# Reading an antibody interface against a Triparma heme-binding protein

The starting design is an antibody Fv, with a heavy chain (HC) and a light chain (LC), set against a heme-binding protein from Triparma.

Target sequence: MPKSIKTLTLAEAEQISAKIEDEASSRSLLMCFTIVDCGGREVLSKRMDGAKFTSVSIARNKALTSSGHMKPTSVLGTAGNRSIELSNNQMFSVVGGGRPICFEGEVVGAVGISGGTPAEDDEIARNAIGSVFPQSKL

Starting design: VH: QVQLVQSGGGLVKPGGSLRLSCAASGFTISNSHMSWIRQAPGKGLEWVSDIDLLYDDKEYADFVKGRLTISRDNVKNSMYLHMNSLRVEDTAVYYCARSHAHKVVWGQGTLVTVSA VL: EIVMTQSPGTLSLSPGETATLSCRASQMLKNNFFAWYQQRRGQAPRLLIYGASKRATDTPDRFRGSGSGTDFILTISRLEPEDFAVYYCQYIQVDSSTFGQGTKLEIK

Modelled complex:
């Protein structure tokens, strides 16, 4: 029998997007970000005015990587990751700024952000996801 | 059945150290939000620290930053609170808790007493 | 910094009566991050209400949560002896969690 899976909705992605923009603006950062569903399919992608257009592909790669590996891209950035990059047809990014979206113990999507340092990108992704999906927290 | 069993408390002098343990059974600690919450004698609940086991993010209350460290051991299916530079005001019962799908499971609590 | 203030501090009632417990926040809160806990003497806390109004598993129907914004209410109808306990409100943020100071519900 086919399995039912939970996946991110557009409405949830829009809430996460709004928080990313607020966080980026408060830090004077110009960002690109992509939000994907549980299958890595793009739900939403934005480039803030003035953000580098080359950051669009970087953000998409971070989102795709996090959705597929179910881990933050900052955790995947180790010396052994070159072989993963070769096997993923260069769609893979192991630089911080990609994070899975978790609901009730399941990954329902992912966020990828580019435009700050890897640490800034990762923190903004974390804050934005947490502002919408707190239900598994105490 | 889902259960958290705590150990590692006791009496310690100011400036001392302890490690609190929280062993899980009936579930793996992956993908669960785990927390430490304390309660001084006769007082209310006070959040101490969180670990998100999916993201490995750790958060600490301001009053414990730099002194307490949360960690986990997935092989032993256990969470720890490493407590250093303890003060008299850290005297409390410390609870570990797991939140998943709007259900919260609590450990039995561990008393930490900091006294000269 | 979010401050949550519960009132009254102590509420003295008899079994069968209705208790109304209040939690007021220093700023607007989102309902889905708000919870109520019960702690009976000598026991660990227990989740009663999540999402401001949804009963947790094993929470009796007589417990009802309501409110939004800065004002949240826990109503306990037909008090049973086991309901005389301390009640805490809680708000969850991405990097922290805040409890109110508690309301003690005691038998008159």
């Amino acid at each position: 029998m086919p399995k039912s899976i939970k996946t991110l909705t557009l409405a949830e992605a829009e809430q996460i997007s709004a928080k990313i923009e607020d966080e980026a603006s408060s830090r004077s950062l110009l960002m690109c970000f992509t939000i994907v569903d549980c299958g890595g399919r793009e739900v939403l992608s934005k480039r803030m005015d003035g953000a580098k257009f080359t950051s669009v592909s970087i953000a998409r790669n971070k989102a795709l990587t996090s959705s597929g590996h179910m881990k933050p891209t900052s955790v995947l950035g180790t010396a052994g990751n070159r072989s993963i990059e070769l096997s993923n047809n260069q769609m893979f990014s192991v630089v911080g700024g990609g994070r899975p979206i978790c609901f009730e113990g399941e990954v329902v999507g992912a966020v990828g952000i580019s435009g700050g340092t890897p640490a800034e990108d990762d923190e903004i992704a974390r804050n934005a996801i947490g502002s919408v999906f707190p239900q598994s927290k105490l | 059945q889902v259960q958290l069993v705590q150990s590692g408390g006791g009496l310690v002098k100011p400036g001392g150290s302890l490690r609190l343990s929280c062993a899980a059974s009936g579930f793996t600690i992956s993908n669960s939000h785990m927390s430490w919450i304390r309660q001084a004698p006769g007082k209310g609940l006070e959040w101490v620290s969180d670990i998100d086991l999916l993201y490995d993010d750790k958060e600490y209350a301001d009053f414990v930053k730099g002194r307490l460290t949360i960690s986990r051991d997935n092989v032993k299916n256990s969470m720890y609170l490493h407590m250093n530079s303890l003060r008299v005001e850290d005297t409390a019962v410390y609870y570990c808790a797991r939140s998943h799908a709007h259900k919260v499971v609590w450990g039995q609590g561990t008393l930490v007493t900091v006294s000269a | 910094e979010i401050v949550m203030t519960q009132s009254p501090g102590t509420l003295s009632l008899s079994p069968g009566e209705t208790a109304t417990l209040s939690c007021r926040a220093s700023q607007m809160l989102k309902n889905n991050f708000f919870a109520w806990y019960q702690q009976r003497r000598g026991q660990a806390p227990r989740l009663l209400i999540y999402g401001a109004s949804k009963r947790a598993t094993d929470t009796p129907d007589r417990f009802r949560g309501s409110g939004s914004g800065t004002d949240f209410i826990l109503t306990i109808s037909r008090l049973e002896p086991e309901d005389f306990a301390v009640y805490y409100c809680q708000y969850i943020q991405v990097d922290s969690s805040t409890f109110g100071q508690g309301t003690k519900l005691e038998i008159k």

Numbering runs sequentially along each chain, rather than by an antibody scheme. Binder residues are labelled HC or LC, and unlabelled residues belong to the target. All structures and effects on binding here are computed, not measured.

The two chains close around the tail of the target sequence, Ser136 to Leu138. CDR-H2 lies against Pro100 and Cys102 and forms salt bridges with Arg99 and Arg126, while CDR-L1 meets Ser131 and Pro134. Each candidate is built on and compared with the baseline, the best design so far.

## LC Asn32→Asp

Q: What is the predicted effect of LC Asn32→Asp on binding?

A: Positive, so this candidate becomes the baseline. In CDR-L1, the asparagine grazes Val132, Pro134 and Gln135, while the aspartate grazes only Pro134. Elsewhere, HC Tyr55 reaches Arg99, HC Ser99 meets Lys137, and the LC Gln93 backbone hydrogen-bonds to Lys137. The new charge finds no direct partner, so the benefit may come from a subtle reseating of the loops.

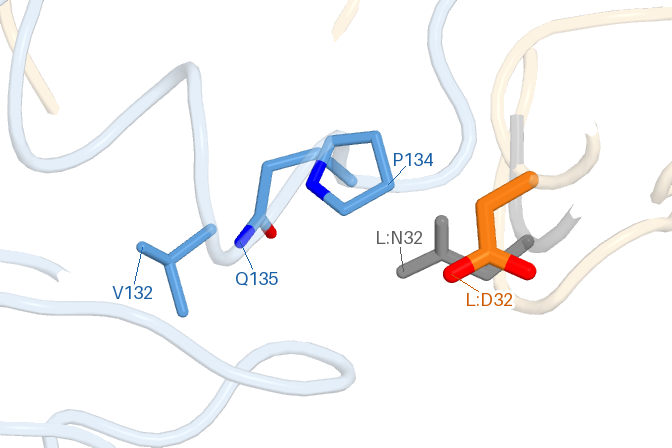
LC Asn32→Asp beside Val132, Pro134 and Gln135, with the old side chain in gray, the new one in orange and target residues in blue. Dashes in these pictures mark polar contacts in a single prediction; the text goes by what most predictions agree on, which may be fewer bonds.

## LC Phe33→Leu

Q: True or false: LC Phe33→Leu would raise the predicted affinity.

A: False; predicted affinity goes down, and the baseline stands. The CDR-L1 phenylalanine rests against Ser131 and Pro134, whereas leucine only brushes Pro134. LC Lys30 also loses its hydrogen bond to the Ser131 backbone, and LC Val94 leaves Gly130. A broad, flat ring probably covers this surface better than a smaller, branched side chain.

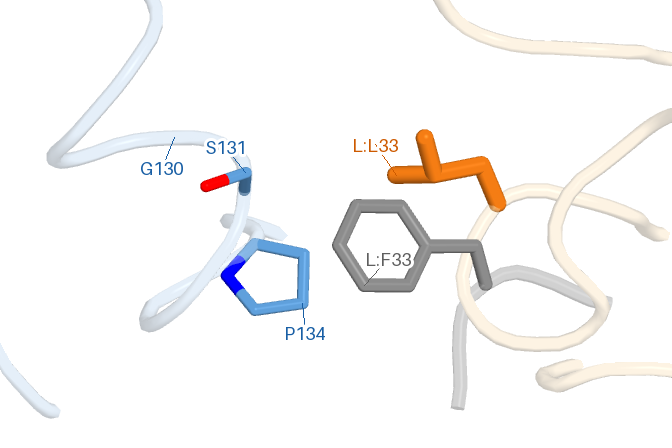
LC Phe33→Leu with Gly130, Ser131 and Pro134.

## HC Asp57→Gly

Q: What happens to binding in the HC Asp57→Gly variant?

A: It is predicted to fall sharply, and the substitution is dropped. This CDR-H2 aspartate forms salt bridges with both Arg99 and Arg126. Glycine has no side chain to offer them, and the variant cannot be placed reliably on the target. The double charge pairing appears to be an anchor.

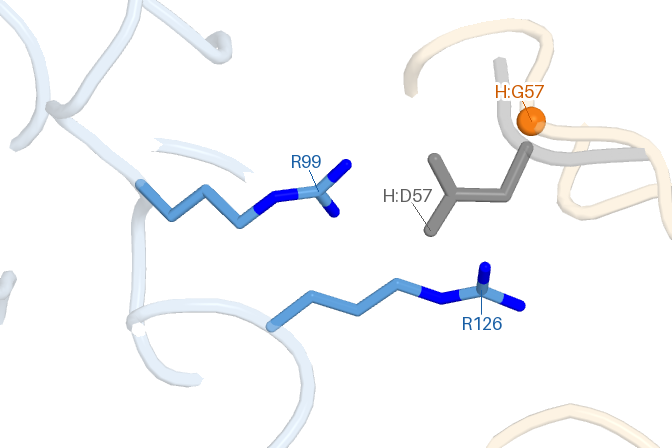
HC Asp57→Gly near Arg99 and Arg126, with the variant laid onto the earlier design's pose.

## LC Val94→Asn

Q: What is the modelled effect of LC Val94→Asn on binding?

A: Negative, and strongly so, leaving the baseline in place. The CDR-L3 valine sits against Arg126, Asn127 and Gly130 on a target helix, while its backbone hydrogen-bonds to Arg126 and Lys137. With asparagine, no trustworthy pose emerges. A polar amide may be a poor fit where a compact, nonpolar side chain seats the loop.

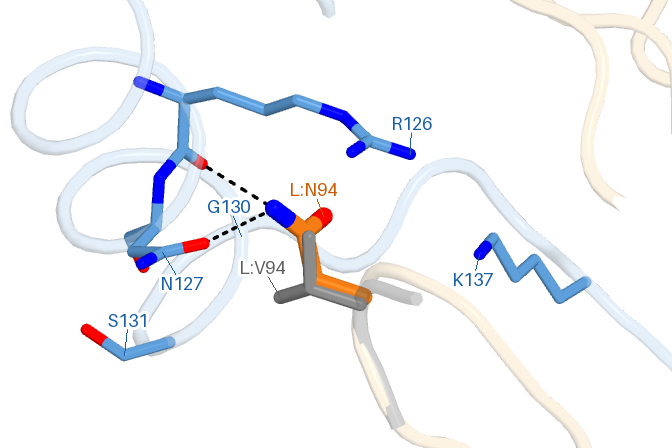
LC Val94→Asn with Arg126, Asn127, Gly130, Ser131 and Lys137.

## HC His33→Thr and LC Asp95→Asn

Q: True or false: HC His33→Thr with LC Asp95→Asn is expected to boost affinity.

A: True, expected affinity goes up, and both join the baseline. In CDR-H1, histidine contacts Lys137. Threonine keeps that contact and adds Ser136, hydrogen-bonding to its backbone. At LC 95 in CDR-L3, both side chains only skim Arg126 and Lys137, with asparagine also skimming Asn127. HC Asp50 now meets Lys137, although HC Leu54 and HC Tyr55 give up some contacts. The smaller threonine may let the tail settle in, but neither substitution is tested alone.

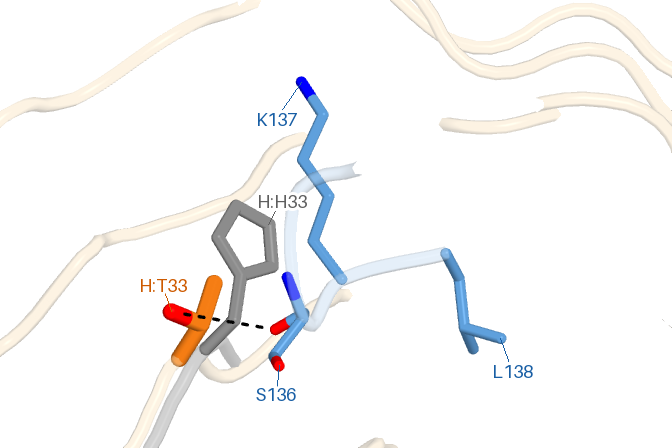
HC His33→Thr with Ser136, Lys137 and Leu138.

## HC Tyr55→Asp and HC Ser99→Thr

Q: What happens to binding when HC Tyr55→Asp is combined with HC Ser99→Thr?

A: It is predicted to drop steeply, and neither is kept. In the baseline, the CDR-H2 tyrosine lies against Pro72 and Pro100, and the CDR-H3 serine against Lys137. The variant's position on the target is too uncertain to read contacts from. A charge beside the prolines could be costly, as could an extra methyl group beside the tail, and the pair cannot separate these possibilities.

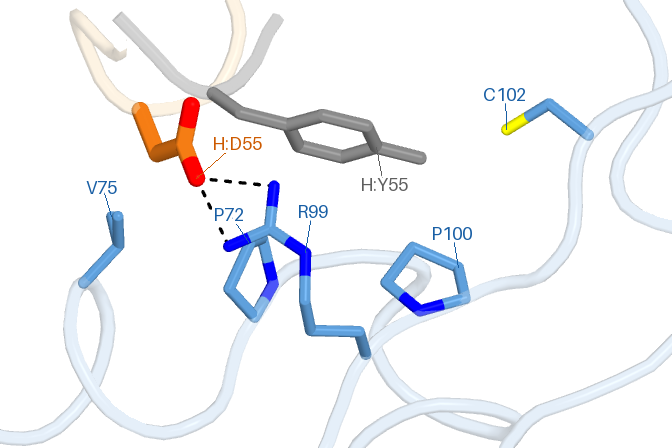
HC Tyr55→Asp with Pro72, Val75, Arg99, Pro100 and Cys102.

## HC Val104→Ile

Q: How does HC Val104→Ile affect computed binding?

A: Neutral, so the baseline keeps valine. Both side chains contact Leu138 from CDR-H3, and HC His102 loses a hydrogen bond to Glu104. The pocket seems to tolerate an extra carbon without profiting from it.

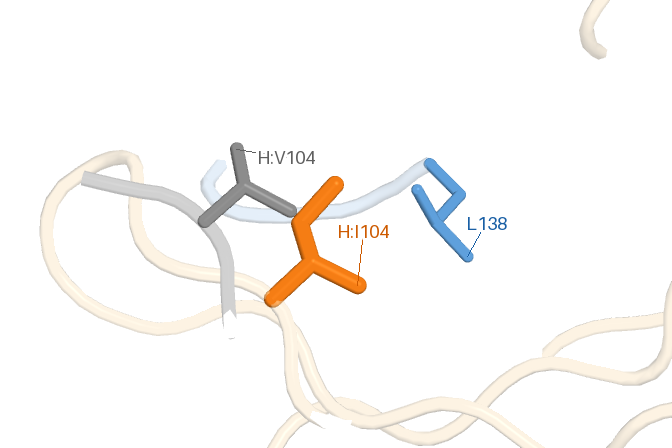
HC Val104→Ile beside Leu138.

## HC Leu54→Lys

Q: True or false: HC Leu54→Lys would improve modelled affinity.

A: True, modelled affinity rises, and lysine enters the baseline. By now the CDR-H2 leucine only grazes Met70, and lysine makes no lasting contact with the target. The LC Ser96 backbone gains a hydrogen bond to Lys137 as the LC Val94 backbone loses one, and the HC His102–Glu104 and LC Tyr37–Leu138 contacts disappear. These changes do not explain the gain, though lysine may suit a largely exposed position.

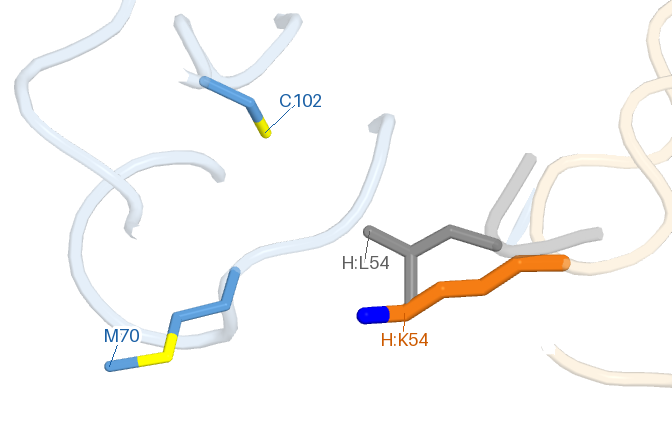
HC Leu54→Lys with Met70 and Cys102.

## HC Val104→Ile and LC Ser97→Ala

Q: What happens to binding with HC Val104→Ile and LC Ser97→Ala together?

A: It is expected to weaken greatly, and the pair is discarded. Isoleucine contacts Leu138 just as valine does. The CDR-L3 serine hydrogen-bonds to the Leu138 backbone, but alanine has no hydroxyl and makes only faint contact. Since isoleucine alone is neutral on the previous baseline, the lost hydroxyl is the likelier cause, although LC Ser97→Ala is not tested separately.

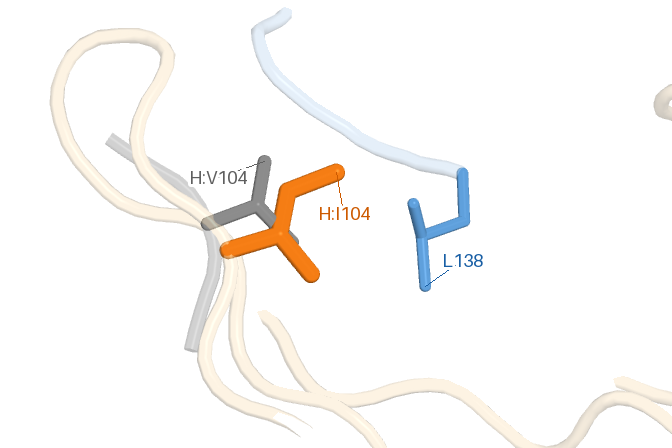
HC Val104→Ile next to Leu138.

## HC Asp57→Trp and HC Ser99→Glu

Q: What is the predicted effect of HC Asp57→Trp plus HC Ser99→Glu?

A: Negative, by a wide margin, so the baseline holds. Tryptophan replaces the acid that bridges Arg99 and Arg126 with a bulky, uncharged ring. Glutamate replaces a small serine that contacts Lys137 and hydrogen-bonds to Ser136 through its backbone. No dependable pose results. Losing the acid could be enough, as the glycine variant suggests, so the glutamate's share is unknown.

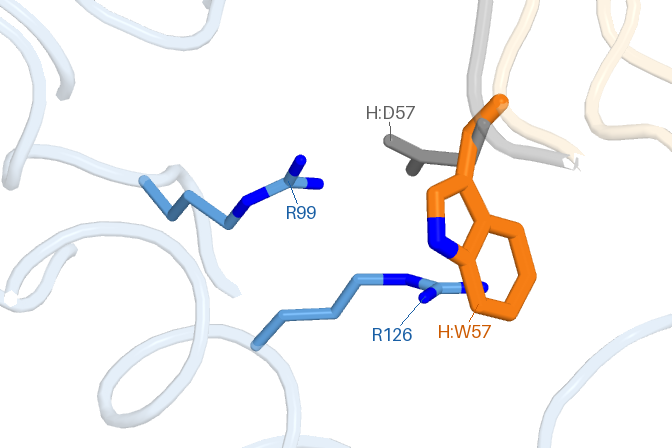
HC Asp57→Trp near Arg99 and Arg126, with the variant laid onto the earlier design's pose.

## HC Asp57→Glu

Q: True or false: HC Asp57→Glu would strengthen predicted binding.

A: False; predicted affinity declines, and aspartate stays. Glutamate keeps the salt bridge with Arg99 and reaches Val75, but it loses Arg126. HC Glu59 loses its own salt bridge to Arg126 as well. The setback is milder than with glycine, suggesting that the charge helps but that aspartate's shorter reach is needed to engage both arginines.

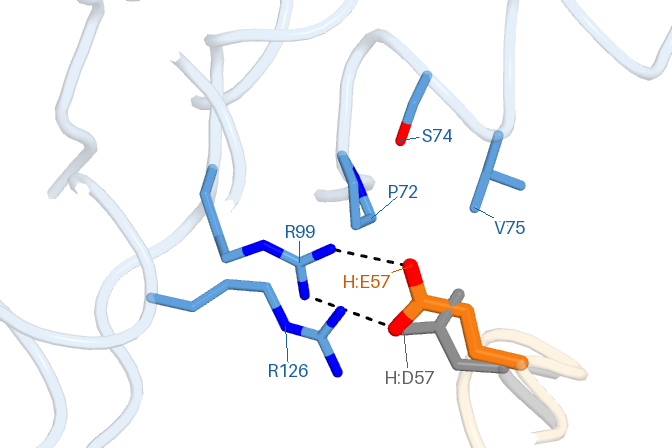
HC Asp57→Glu with Pro72, Ser74, Val75, Arg99 and Arg126, with the old binder laid onto the new pose.

## LC Phe33→Tyr

Q: What happens to binding in the LC Phe33→Tyr variant?

A: It is computed to fall a long way, and phenylalanine remains. The baseline ring covers Gly130, Ser131, Phe133 and Pro134. Tyrosine adds hydrogen bonds to the Gly130 and Ser131 backbones, but its packing shrinks to Ser131 and Pro134. LC Lys30 loses its bond to Ser131, and LC Asp32 leaves Pro134. Accommodating the hydroxyl may displace CDR-L1, costing more than the new bonds repay.

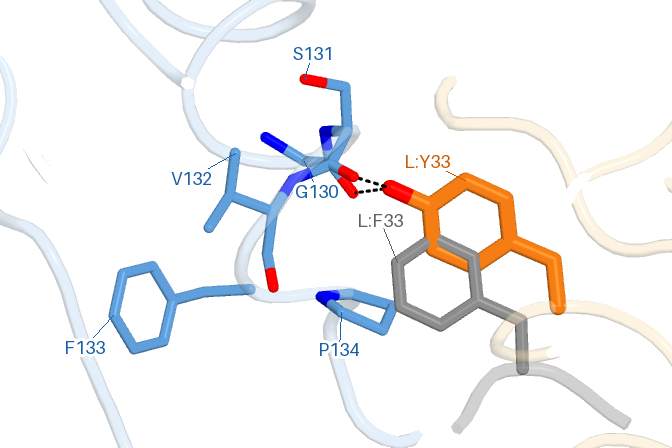
LC Phe33→Tyr with Gly130, Ser131, Val132, Phe133 and Pro134.

## HC Asp57→Tyr and LC Asp32→Asn

Q: What is the expected effect of HC Asp57→Tyr with LC Asp32→Asn?

A: Negative, heavily, and neither is adopted. Tyrosine leans on Arg126 and hydrogen-bonds to Gln135, but both of the aspartate's salt bridges are gone. LC 32 contacts Pro134 with either side chain. The missing bridges fit the other results at HC 57, though the return to asparagine undoes an earlier gain and may contribute.

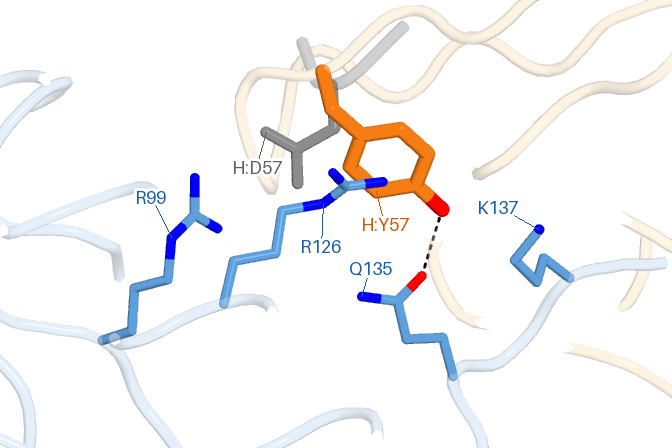
HC Asp57→Tyr with Arg99, Arg126, Gln135 and Lys137.

## HC Tyr55→Ser

Q: True or false: HC Tyr55→Ser would increase computed affinity.

A: True, computed affinity goes up, and this candidate becomes the baseline. Tyrosine touches Pro72 and Pro100, while serine keeps only Pro72. In CDR-H3, HC Ala101 and HC His102 now meet Glu104, the histidine with a hydrogen bond, though LC Ile92 leaves Leu138. Removing bulk may let CDR-H3 settle closer. The ring is evidently dispensable, so its loss alone is unlikely to explain the earlier result with HC Tyr55→Asp and HC Ser99→Thr.

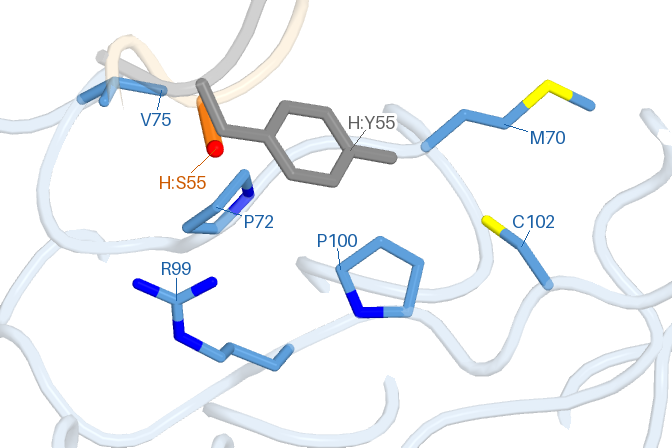
HC Tyr55→Ser with Met70, Pro72, Val75, Arg99, Pro100 and Cys102.

## HC Asp50→Glu

Q: What happens to binding in the HC Asp50→Glu variant?

A: It is predicted to drop markedly, and the baseline is unchanged. Either acid at this CDR-H2 position lies against Lys137 and forms a salt bridge with it. HC Thr33 gains contact with Ser136 and LC Ile92 with Leu138, while the HC Ser99 backbone loses its hydrogen bond to Ser136. The longer side chain may nudge the tail, but the contacts hardly account for so large a loss.

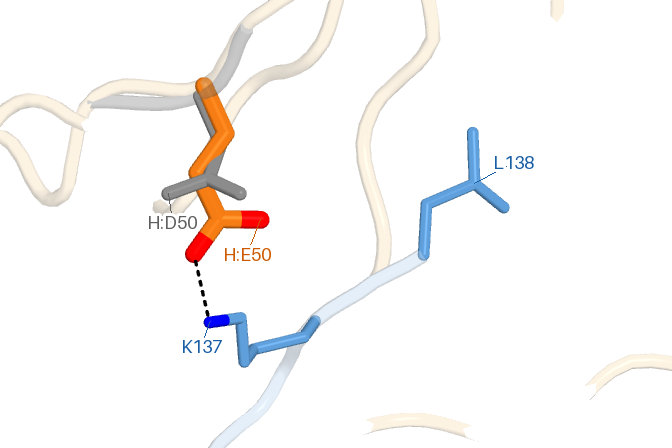
HC Asp50→Glu with Lys137 and Leu138.

## What this target wants from a binder

The best design carries HC His33→Thr, HC Leu54→Lys, HC Tyr55→Ser, LC Asn32→Asp and LC Asp95→Asn. Its predicted binding is far better than the starting design's, and its interface is modelled with confidence.

Final design: VH: QVQLVQSGGGLVKPGGSLRLSCAASGFTISNSTMSWIRQAPGKGLEWVSDIDLKSDDKEYADFVKGRLTISRDNVKNSMYLHMNSLRVEDTAVYYCARSHAHKVVWGQGTLVTVSA VL: EIVMTQSPGTLSLSPGETATLSCRASQMLKNDFFAWYQQRRGQAPRLLIYGASKRATDTPDRFRGSGSGTDFILTISRLEPEDFAVYYCQYIQVNSSTFGQGTKLEIK

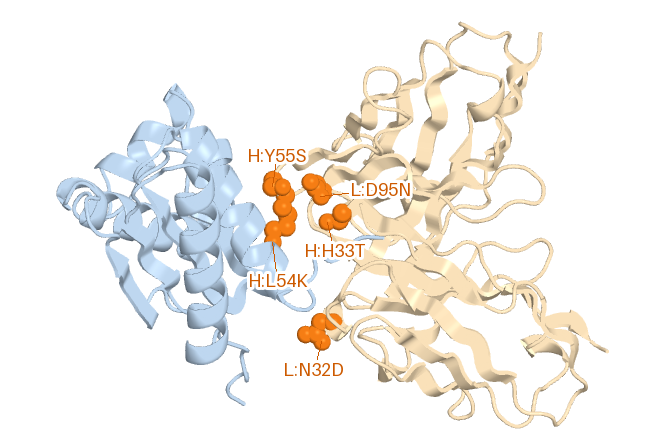
The whole final complex, with the target in pale blue, the binder in pale orange and the side chains that differ from the start as orange spheres.

The predictions favor enclosing the target's tail between the two chains. Leu138 sits among HC Ser35, HC Ile37, HC Ala97, HC Val104, HC Trp106 and LC Tyr37, with LC Gln90 and LC Ser97 hydrogen-bonding to its backbone. Lys137 pairs with HC Asp50 and is held by backbone hydrogen bonds from CDR-L3.

Beyond the tail, they favor a short acid at HC 57 between Arg99 and Arg126, supported by HC Glu59. The helix around Gly130 and the loop after it are best met by a compact, nonpolar valine at LC 94 and a plain phenyl ring at LC 33. A small serine at HC 55 and a lysine at HC 54 suit the rim.

The predictions argue against lengthening HC Asp50 or HC Asp57, removing the charge at HC 57, putting asparagine at LC 94, swapping LC Phe33 for leucine or tyrosine and, less certainly, removing the LC Ser97 hydroxyl. Where the fit is close, keeping a charge or adding a hydrogen bond does not appear to make up for a change in shape.